The site on this TNase-like domain-containing protein from Brevundimonas posed an awkward chemical problem: its strands and loops were crowded with arginines, whose long, flexible side chains are costly to pull out of water, with a few acidic and nonpolar residues among them. The binder was an antibody Fv. All structures and outcomes described here were predicted by computation, and experiments might show something different.

Target sequence: MSAVVLICATLLMSDGDSGRCVTADGERHRVRLAGIDAGEVAPFTRCRQRPDVWACSPVARSTASAATARARQLASAGARCTITDTDRYRRSVAGCTVRGRDLGAQLVREGLAISETNFGDPYRREENAARRERRGVWR

Starting antibody: VH: QVQLVQSGAEVKKPGASVKVSCKASGYTFLLYFIEWVRQAPRQGLEWMGEIDPRKDKTRLNQKFKDRVTMTRDTSTSTVYMELSSLRSEDTAVYYCARLPTTGEMDYWGQGTLVTVSS VL: DIVMTQTPLSLSVTPGQPASISCRSSQSLVDPDDGIMLYWYLHKPGQPPQLLIYEASNRYSGVPDRFSGSGSGTDFTLKISRVEAEDVGVYYCMQNLTETVTFGGGTKVEIK

Backbone model:
Amino acid sequence: MSAVVLICATLLMSDGDSGRCVTADGERHRVRLAGIDAGEVAPFTRCRQRPDVWACSPVARSTASAATARARQLASAGARCTITDTDRYRRSVAGCTVRGRDLGAQLVREGLAISETNFGDPYRREENAARRERRGVWR
Amino acid sequence: QVQLVQSGAEVKKPGASVKVSCKASGYTFLLYFIEWVRQAPRQGLEWMGEIDPRKDKTRLNQKFKDRVTMTRDTSTSTVYMELSSLRSEDTAVYYCARLPTTGEMDYWGQGTLVTVSS
Amino acid sequence: DIVMTQTPLSLSVTPGQPASISCRSSQSLVDPDDGIMLYWYLHKPGQPPQLLIYEASNRYSGVPDRFSGSGSGTDFTLKISRVEAEDVGVYYCMQNLTETVTFGGGTKVEIK
Repeated sequence: MSAVVLICATLLMSDGDSGRCVTADGERHRVRLAGIDAGEVAPFTRCRQRPDVWACSPVARSTASAATARARQLASAGARCTITDTDRYRRSVAGCTVRGRDLGAQLVREGLAISETNFGDPYRREENAARRERRGVWR
Repeated sequence: QVQLVQSGAEVKKPGASVKVSCKASGYTFLLYFIEWVRQAPRQGLEWMGEIDPRKDKTRLNQKFKDRVTMTRDTSTSTVYMELSSLRSEDTAVYYCARLPTTGEMDYWGQGTLVTVSS
Repeated sequence: DIVMTQTPLSLSVTPGQPASISCRSSQSLVDPDDGIMLYWYLHKPGQPPQLLIYEASNRYSGVPDRFSGSGSGTDFTLKISRVEAEDVGVYYCMQNLTETVTFGGGTKVEIK
């Protein structure tokens, strides 16, 4: 199916991999960043239902606040999100760029998210660099 | 301006089928789910199901799963709901509604009255 | 399915007086993104339903400020600070957290 591009005047991140795209005309879209996973923040709703996912591990949770704060910083200028899928929560699964830079790639490079192997490991290079430099979750 | 325009009222016999259309305009059709909700006389709102027009995938209320088919035509931005094996209790006003990813049904069609009588 | 229980079934209200409608869900409506997947609609005679409140507490565009929503978890309230004649109709809560959308049974509001 064809991809849809969403121009977010504002991208309001609620945690390290999820947020809300608000377009210039005020339309709101829930977005999940494609190909990454970041630690869960309070109230840990996903962890009650699926406690064994990486995002609920102690190491992921210990960096979750930093990942959230950083995602918010990076997304502060708005974003261009290419939607490729819809998840089981009806969120748009998207790759988003901010000032031409891939937001997911940057979070993985900083060790604030991991590259999802179930999505083709799209940020493996960035993750390996974070591992070598012992960033974030790889400390 | 977002609009959902539904097909007109129908009168059907028990055992027949009805297909209601919902034509969307004023927004990007593939970005939003379309919900189907009905209300029988003197009854509450009842969710029938939804279609994701991008994936051509549906989620249906189990009550209707054997009798409801939802389809879409991306070239005309139109969603269809077909209810088969009609019974008198299927007499209702049928609504389509747009669903943003934030979960609210923000724009509704005008409704289609379907009357099932002998 | 998540069961949505509304109380009362009907209200008869003197114009200008407040009204309060309760909605209880059989499980928490807080989603993975910390949103609250609870919505309020008004269904006036002869019209399609209209959205009043999204995500438990946010008024939809064009909805008068006499309408307010509150609650989290499983207990939710819609308040009308001063009921007016145009507020007559049936009010529904709805959850959209899981694969199945469910509505409360409705609360009919009338002017006495």

Residues are numbered sequentially along each chain, without an antibody numbering scheme. Each variant was compared with the parent sequence, meaning the best design at that point.

## Variant 1: heavy 31 and light 33

Two mutations came together, L to Y at heavy position 31 and D to Y at light position 33. The leucine, in CDR-H1, had rested on target V4 and L6; the aspartate, in CDR-L1, had formed salt bridges with target R30 and R91 while lying near target D15. The variant greatly underperformed in silico and was dropped. It could not be placed reliably on the target, so no contacts explained the loss, and neither mutation could be blamed alone.

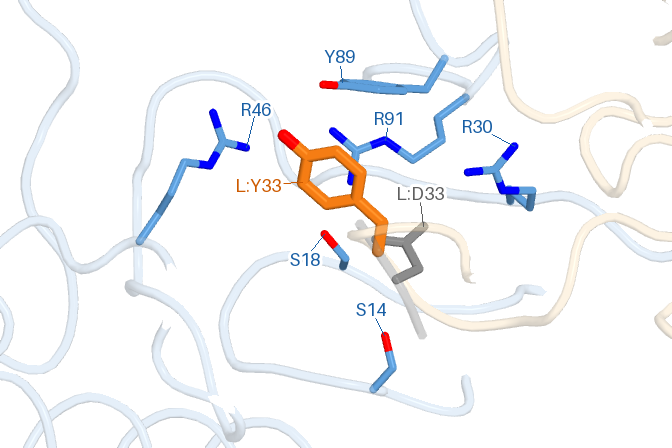
D to Y at light position 33, with the old side chain gray, the new one orange, and target residues including R30, Y89 and R91 blue. Dashes in these pictures mark polar contacts in a single prediction; the text goes by what most predictions agree on, which may be fewer bonds.

## Variant 2: heavy 55

In CDR-H2, K to F at heavy position 55 replaced a lysine that paired with target D85 and hydrogen-bonded to the backbone of target T86. This variant outperformed the parent sequence in silico by a wide margin and was carried forward. The ring lay against target M1, I83, T84 and D85, while heavy K57 took over the salt bridge. Burying more surface with D85 still paired probably outweighed several hydrogen bonds lost elsewhere.

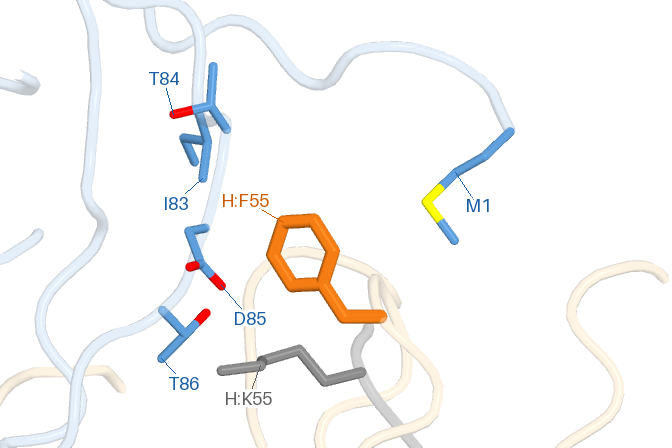
K to F at heavy position 55, beside target M1, I83, T84, D85 and T86.

## Variant 3: light 35

G to D at light position 35 changed a CDR-L1 residue with no consistent target contact. The result outperformed in silico and became the parent sequence. The aspartate formed salt bridges with target R20 and R30, so the gain plausibly came from a modest side chain reaching arginines that glycine could not.

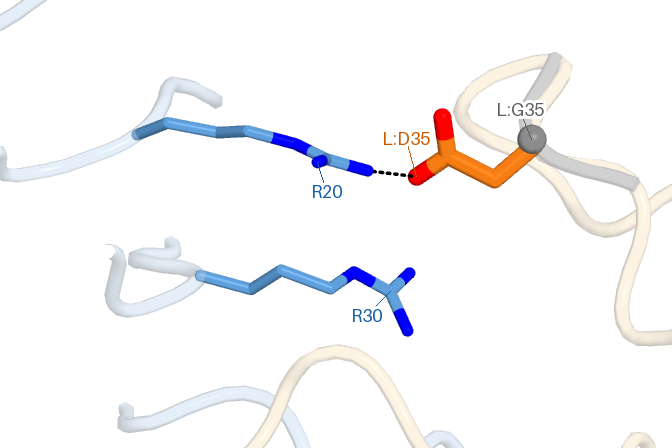
G to D at light position 35, with target R20 and R30.

## Variant 4: heavy 101

T to Q at heavy position 101 altered a CDR-H3 threonine that touched target R30 and R90 and hydrogen-bonded to the R30 backbone. In silico, the variant underperformed severely. Glutamine still engaged R30 and added a hydrogen bond to target S92, but left R90, and heavy-chain contacts with target V4, E27 and H29 were lost. The longer side chain may have unsettled a spot that threonine fitted closely.

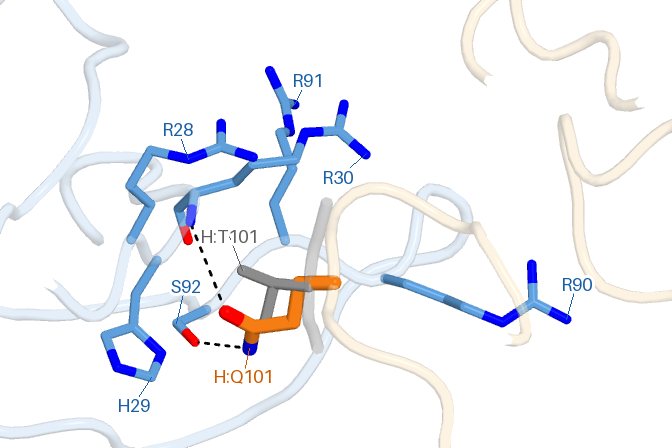
T to Q at heavy position 101, among target residues including R30, R90 and S92.

## Variant 5: light 30

V to I at light position 30 added one carbon to a CDR-L1 side chain resting on target T45. The variant roughly matched the parent sequence in silico, and valine stayed. Isoleucine touched the same threonine, apparently gaining little from its extra size.

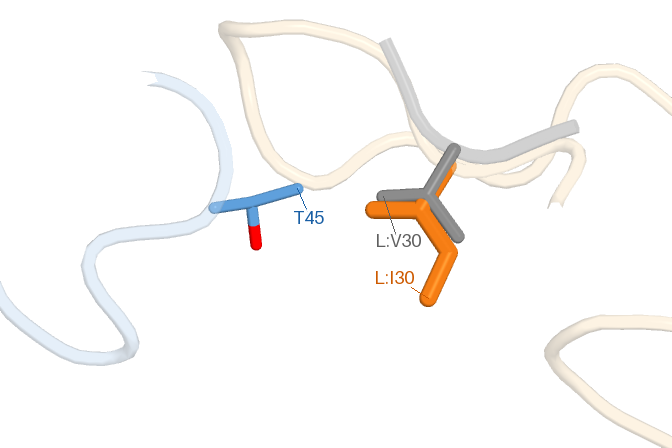
V to I at light position 30, next to target T45.

## Variant 6: light 31

The mutation D to F at light position 31 replaced a CDR-L1 salt-bridge partner of target R30. It underperformed in silico. The ring settled on target Y89, but the salt bridge was gone, and light D33 lost its hydrogen bond to target S18. Aromatic contact seemed a poor exchange for charge pairing here.

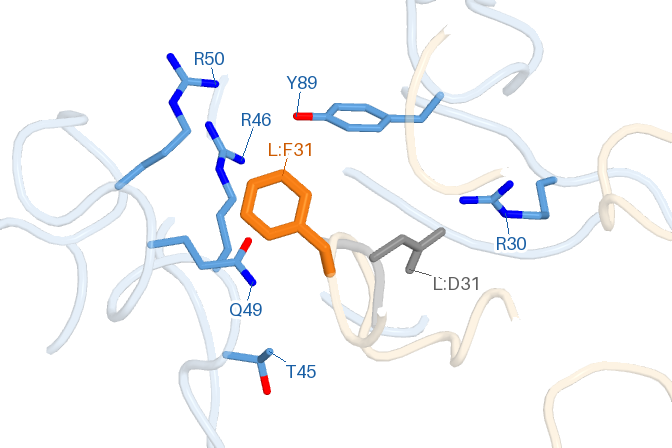
D to F at light position 31, with target residues including R30 and Y89.

## Variant 7: light 33

D to L at light position 33 changed the aspartate that bridged target R30 and R91 and hydrogen-bonded to target S18, close to the like charge of target D15. The leucine variant underperformed the parent sequence in silico. Only packing against R91 remained, suggesting that the polar contacts were worth more than any relief from repulsion.

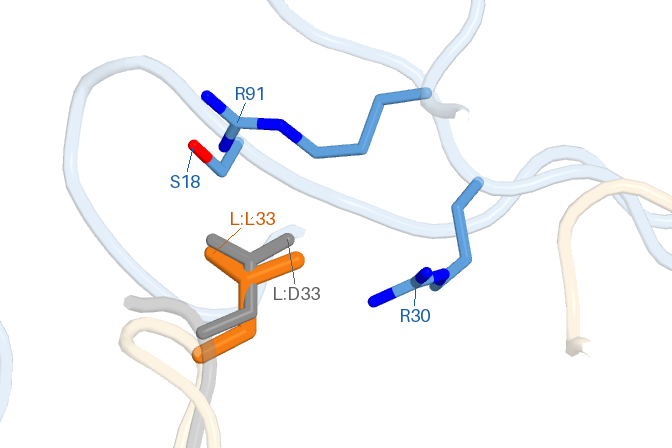
D to L at light position 33, with target S18, R30 and R91.

## Variant 8: heavy 32 and 50

This variant combined Y to R at heavy position 32 with E to W at heavy position 50. The CDR-H1 tyrosine had hydrogen-bonded to target E27 and leaned on target H29; the CDR-H2 glutamate had lain against target R90 in a salt bridge. Together the mutations underperformed heavily in silico.

The new arginine paired with E27 and still touched H29. Tryptophan contacted R90, whose salt bridge passed to heavy E35. Crowding by the indole or added positive charge facing a basic surface could have been responsible, but the two mutations were not separated.

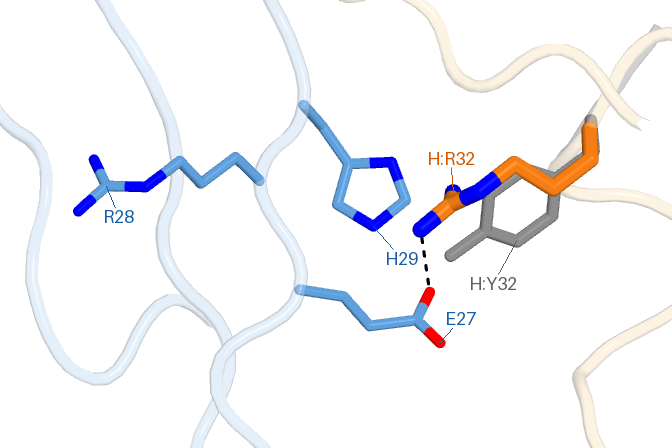
Y to R at heavy position 32, alongside target E27, R28 and H29.

## Variant 9: light 35

D to I at light position 35 exchanged the aspartate bridging target R20 and R30 for a branched hydrocarbon. Performance in silico was about level, so aspartate was retained. Isoleucine lay against R30, implying that packing could substitute for charge at this position.

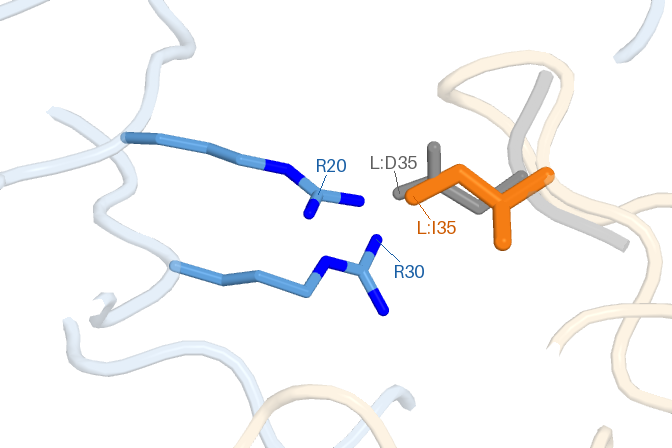
D to I at light position 35, beside target R20 and R30.

## Variant 10: light 35

With D to W at light position 35, the same partner of target R20 and R30 became an aromatic residue. This variant underperformed in silico. Tryptophan touched only R20, and the backbone of light N96 lost a hydrogen bond to target R90. The indole was perhaps too large to sit well between the arginines.

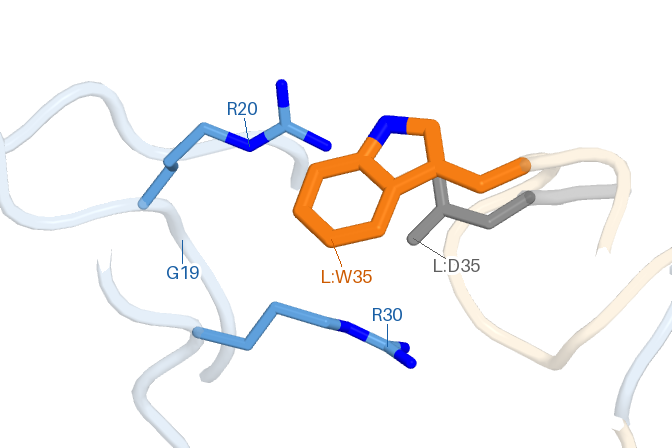
D to W at light position 35, with target G19, R20 and R30.

## Variant 11: light 35

D to P at light position 35 again replaced the aspartate paired with target R20 and R30. It underperformed in silico by a large margin. Proline touched R20, and contacts shifted along the loop: the R30 salt bridge of light D33 passed to light D34, and light P32 moved from target Y89 to target P43. Proline's restricted backbone probably reshaped CDR-L1.

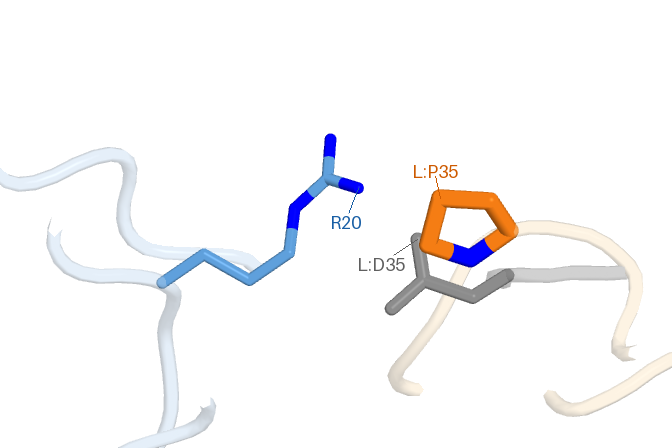
D to P at light position 35 near target R20, with the old binder superimposed on the new pose.

## Variant 12: heavy 102

In CDR-H3, T to D at heavy position 102 put an acid where threonine had rested on target R30. The variant markedly underperformed the parent sequence in silico. The aspartate formed salt bridges with target R20 and R28, yet it left R30, and light D35 lost its own bridge to that residue. Disturbing the arrangement around R30 may have cost more than the new ion pairs returned.

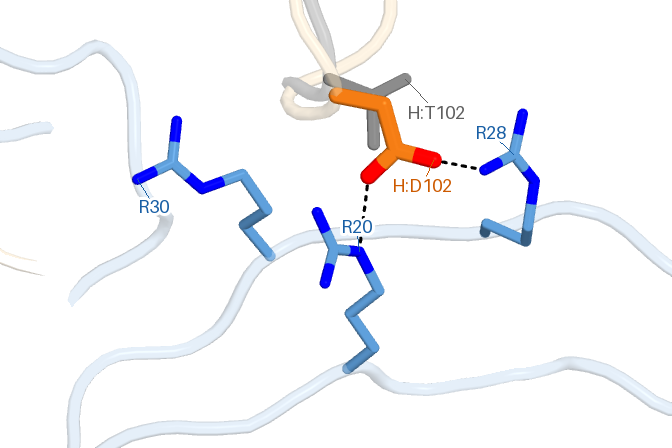
T to D at heavy position 102, with target R20, R28 and R30.

## Variant 13: heavy 54 and light 35

R to N at heavy position 54 accompanied D to N at light position 35. The CDR-H2 arginine had touched target V4, and the aspartate had bridged target R20 and R30. The pair outperformed in silico, and both mutations entered the parent sequence.

Heavy N54 only grazed target V4 and I83, light N35 hydrogen-bonded to R20, and light T98 gained contact with target Y89. Removing a long cation from a nonpolar patch might have helped, but the contacts offered no clear explanation, and neither mutation was tested alone.

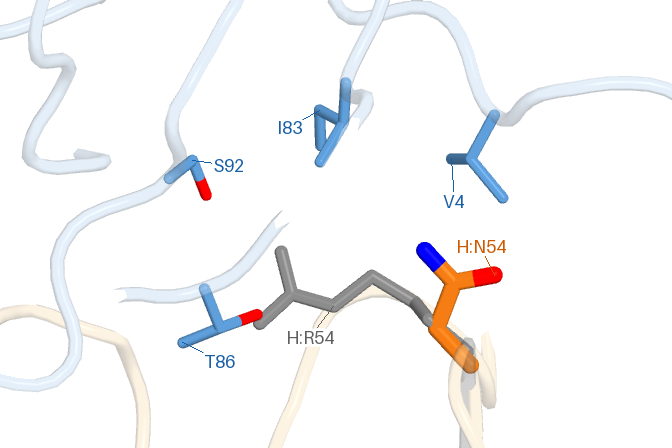
R to N at heavy position 54, with target V4, I83, T86 and S92.

## Variant 14: light 98

T to L at light position 98 changed a CDR-L3 residue that touched target Y89 and hydrogen-bonded through its backbone to target R90. The variant essentially tied with the parent sequence in silico and was not kept. Leucine preserved both contacts, which apparently did not require the threonine hydroxyl.

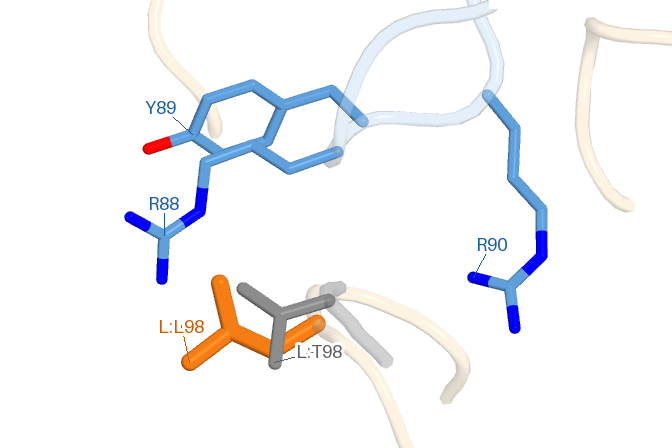
T to L at light position 98, beside target R88, Y89 and R90.

## Variant 15: light 33

D to Y at light position 33, now made alone, replaced the aspartate that engaged target S18, R30 and R91 near target D15. In silico it underperformed. Tyrosine lay against target Y89 and R91 and hydrogen-bonded to the latter, but both salt bridges disappeared, as did the contacts of light T98. As with leucine, the likely cost was losing a small carboxylate that served two arginines.

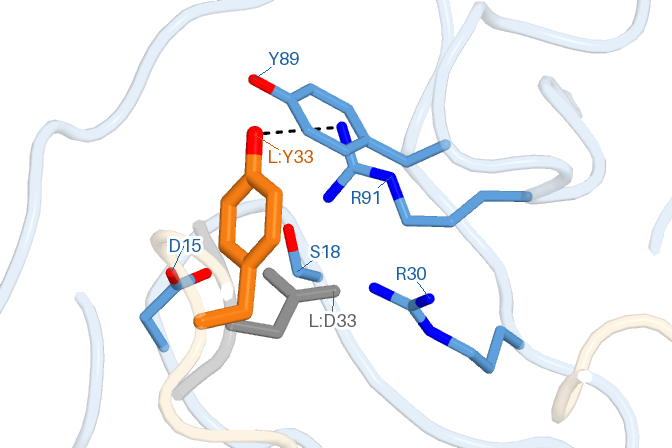
D to Y at light position 33, with target D15, S18, R30, Y89 and R91.

## The resulting design

Variant 13 was the best overall and far outperformed the starting antibody in silico. It differed by K to F at heavy position 55, R to N at heavy position 54, and G to N, by way of D, at light position 35.

Final sequence: VH: QVQLVQSGAEVKKPGASVKVSCKASGYTFLLYFIEWVRQAPRQGLEWMGEIDPNFDKTRLNQKFKDRVTMTRDTSTSTVYMELSSLRSEDTAVYYCARLPTTGEMDYWGQGTLVTVSS VL: DIVMTQTPLSLSVTPGQPASISCRSSQSLVDPDDNIMLYWYLHKPGQPPQLLIYEASNRYSGVPDRFSGSGSGTDFTLKISRVEAEDVGVYYCMQNLTETVTFGGGTKVEIK

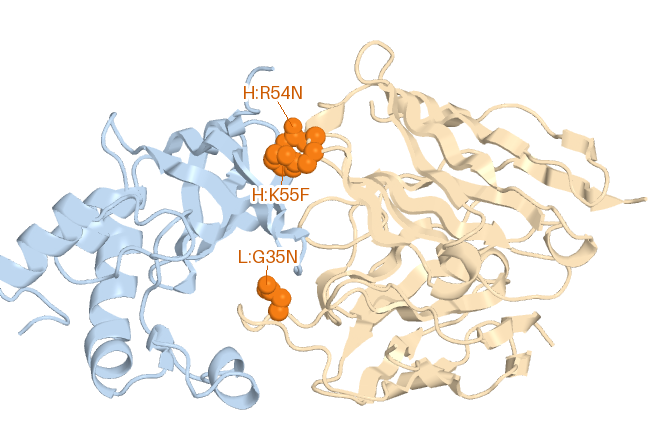
The whole final complex, with the target pale blue, the binder pale orange, and side chains that differ from the start as orange spheres.

## What the predictions favored

The predictions favored well-placed acids against the target's arginines: light D31 on R30, and light D33 between R30 and R91. Heavy E50 against target R90 and heavy L31 and Y32 against target V4, L6, E27 and H29 also carried the modelled interface, though they were changed only in double mutants. Compact threonines suited heavy 101 and 102 beside target R30, and the clearest single gain came from an aromatic ring at heavy 55 over target I83 to D85.

Light 35 preferred a medium-sized side chain, charged or not, with asparagine favored in combination with heavy N54. Light 30 and 98 tolerated the slightly larger aliphatic residues tried. The predictions argued against hydrophobic or aromatic replacements at light 31 and 33, tryptophan or proline at light 35, glutamine at heavy 101, and aspartate at heavy 102, where even new salt bridges came with poorer predicted binding.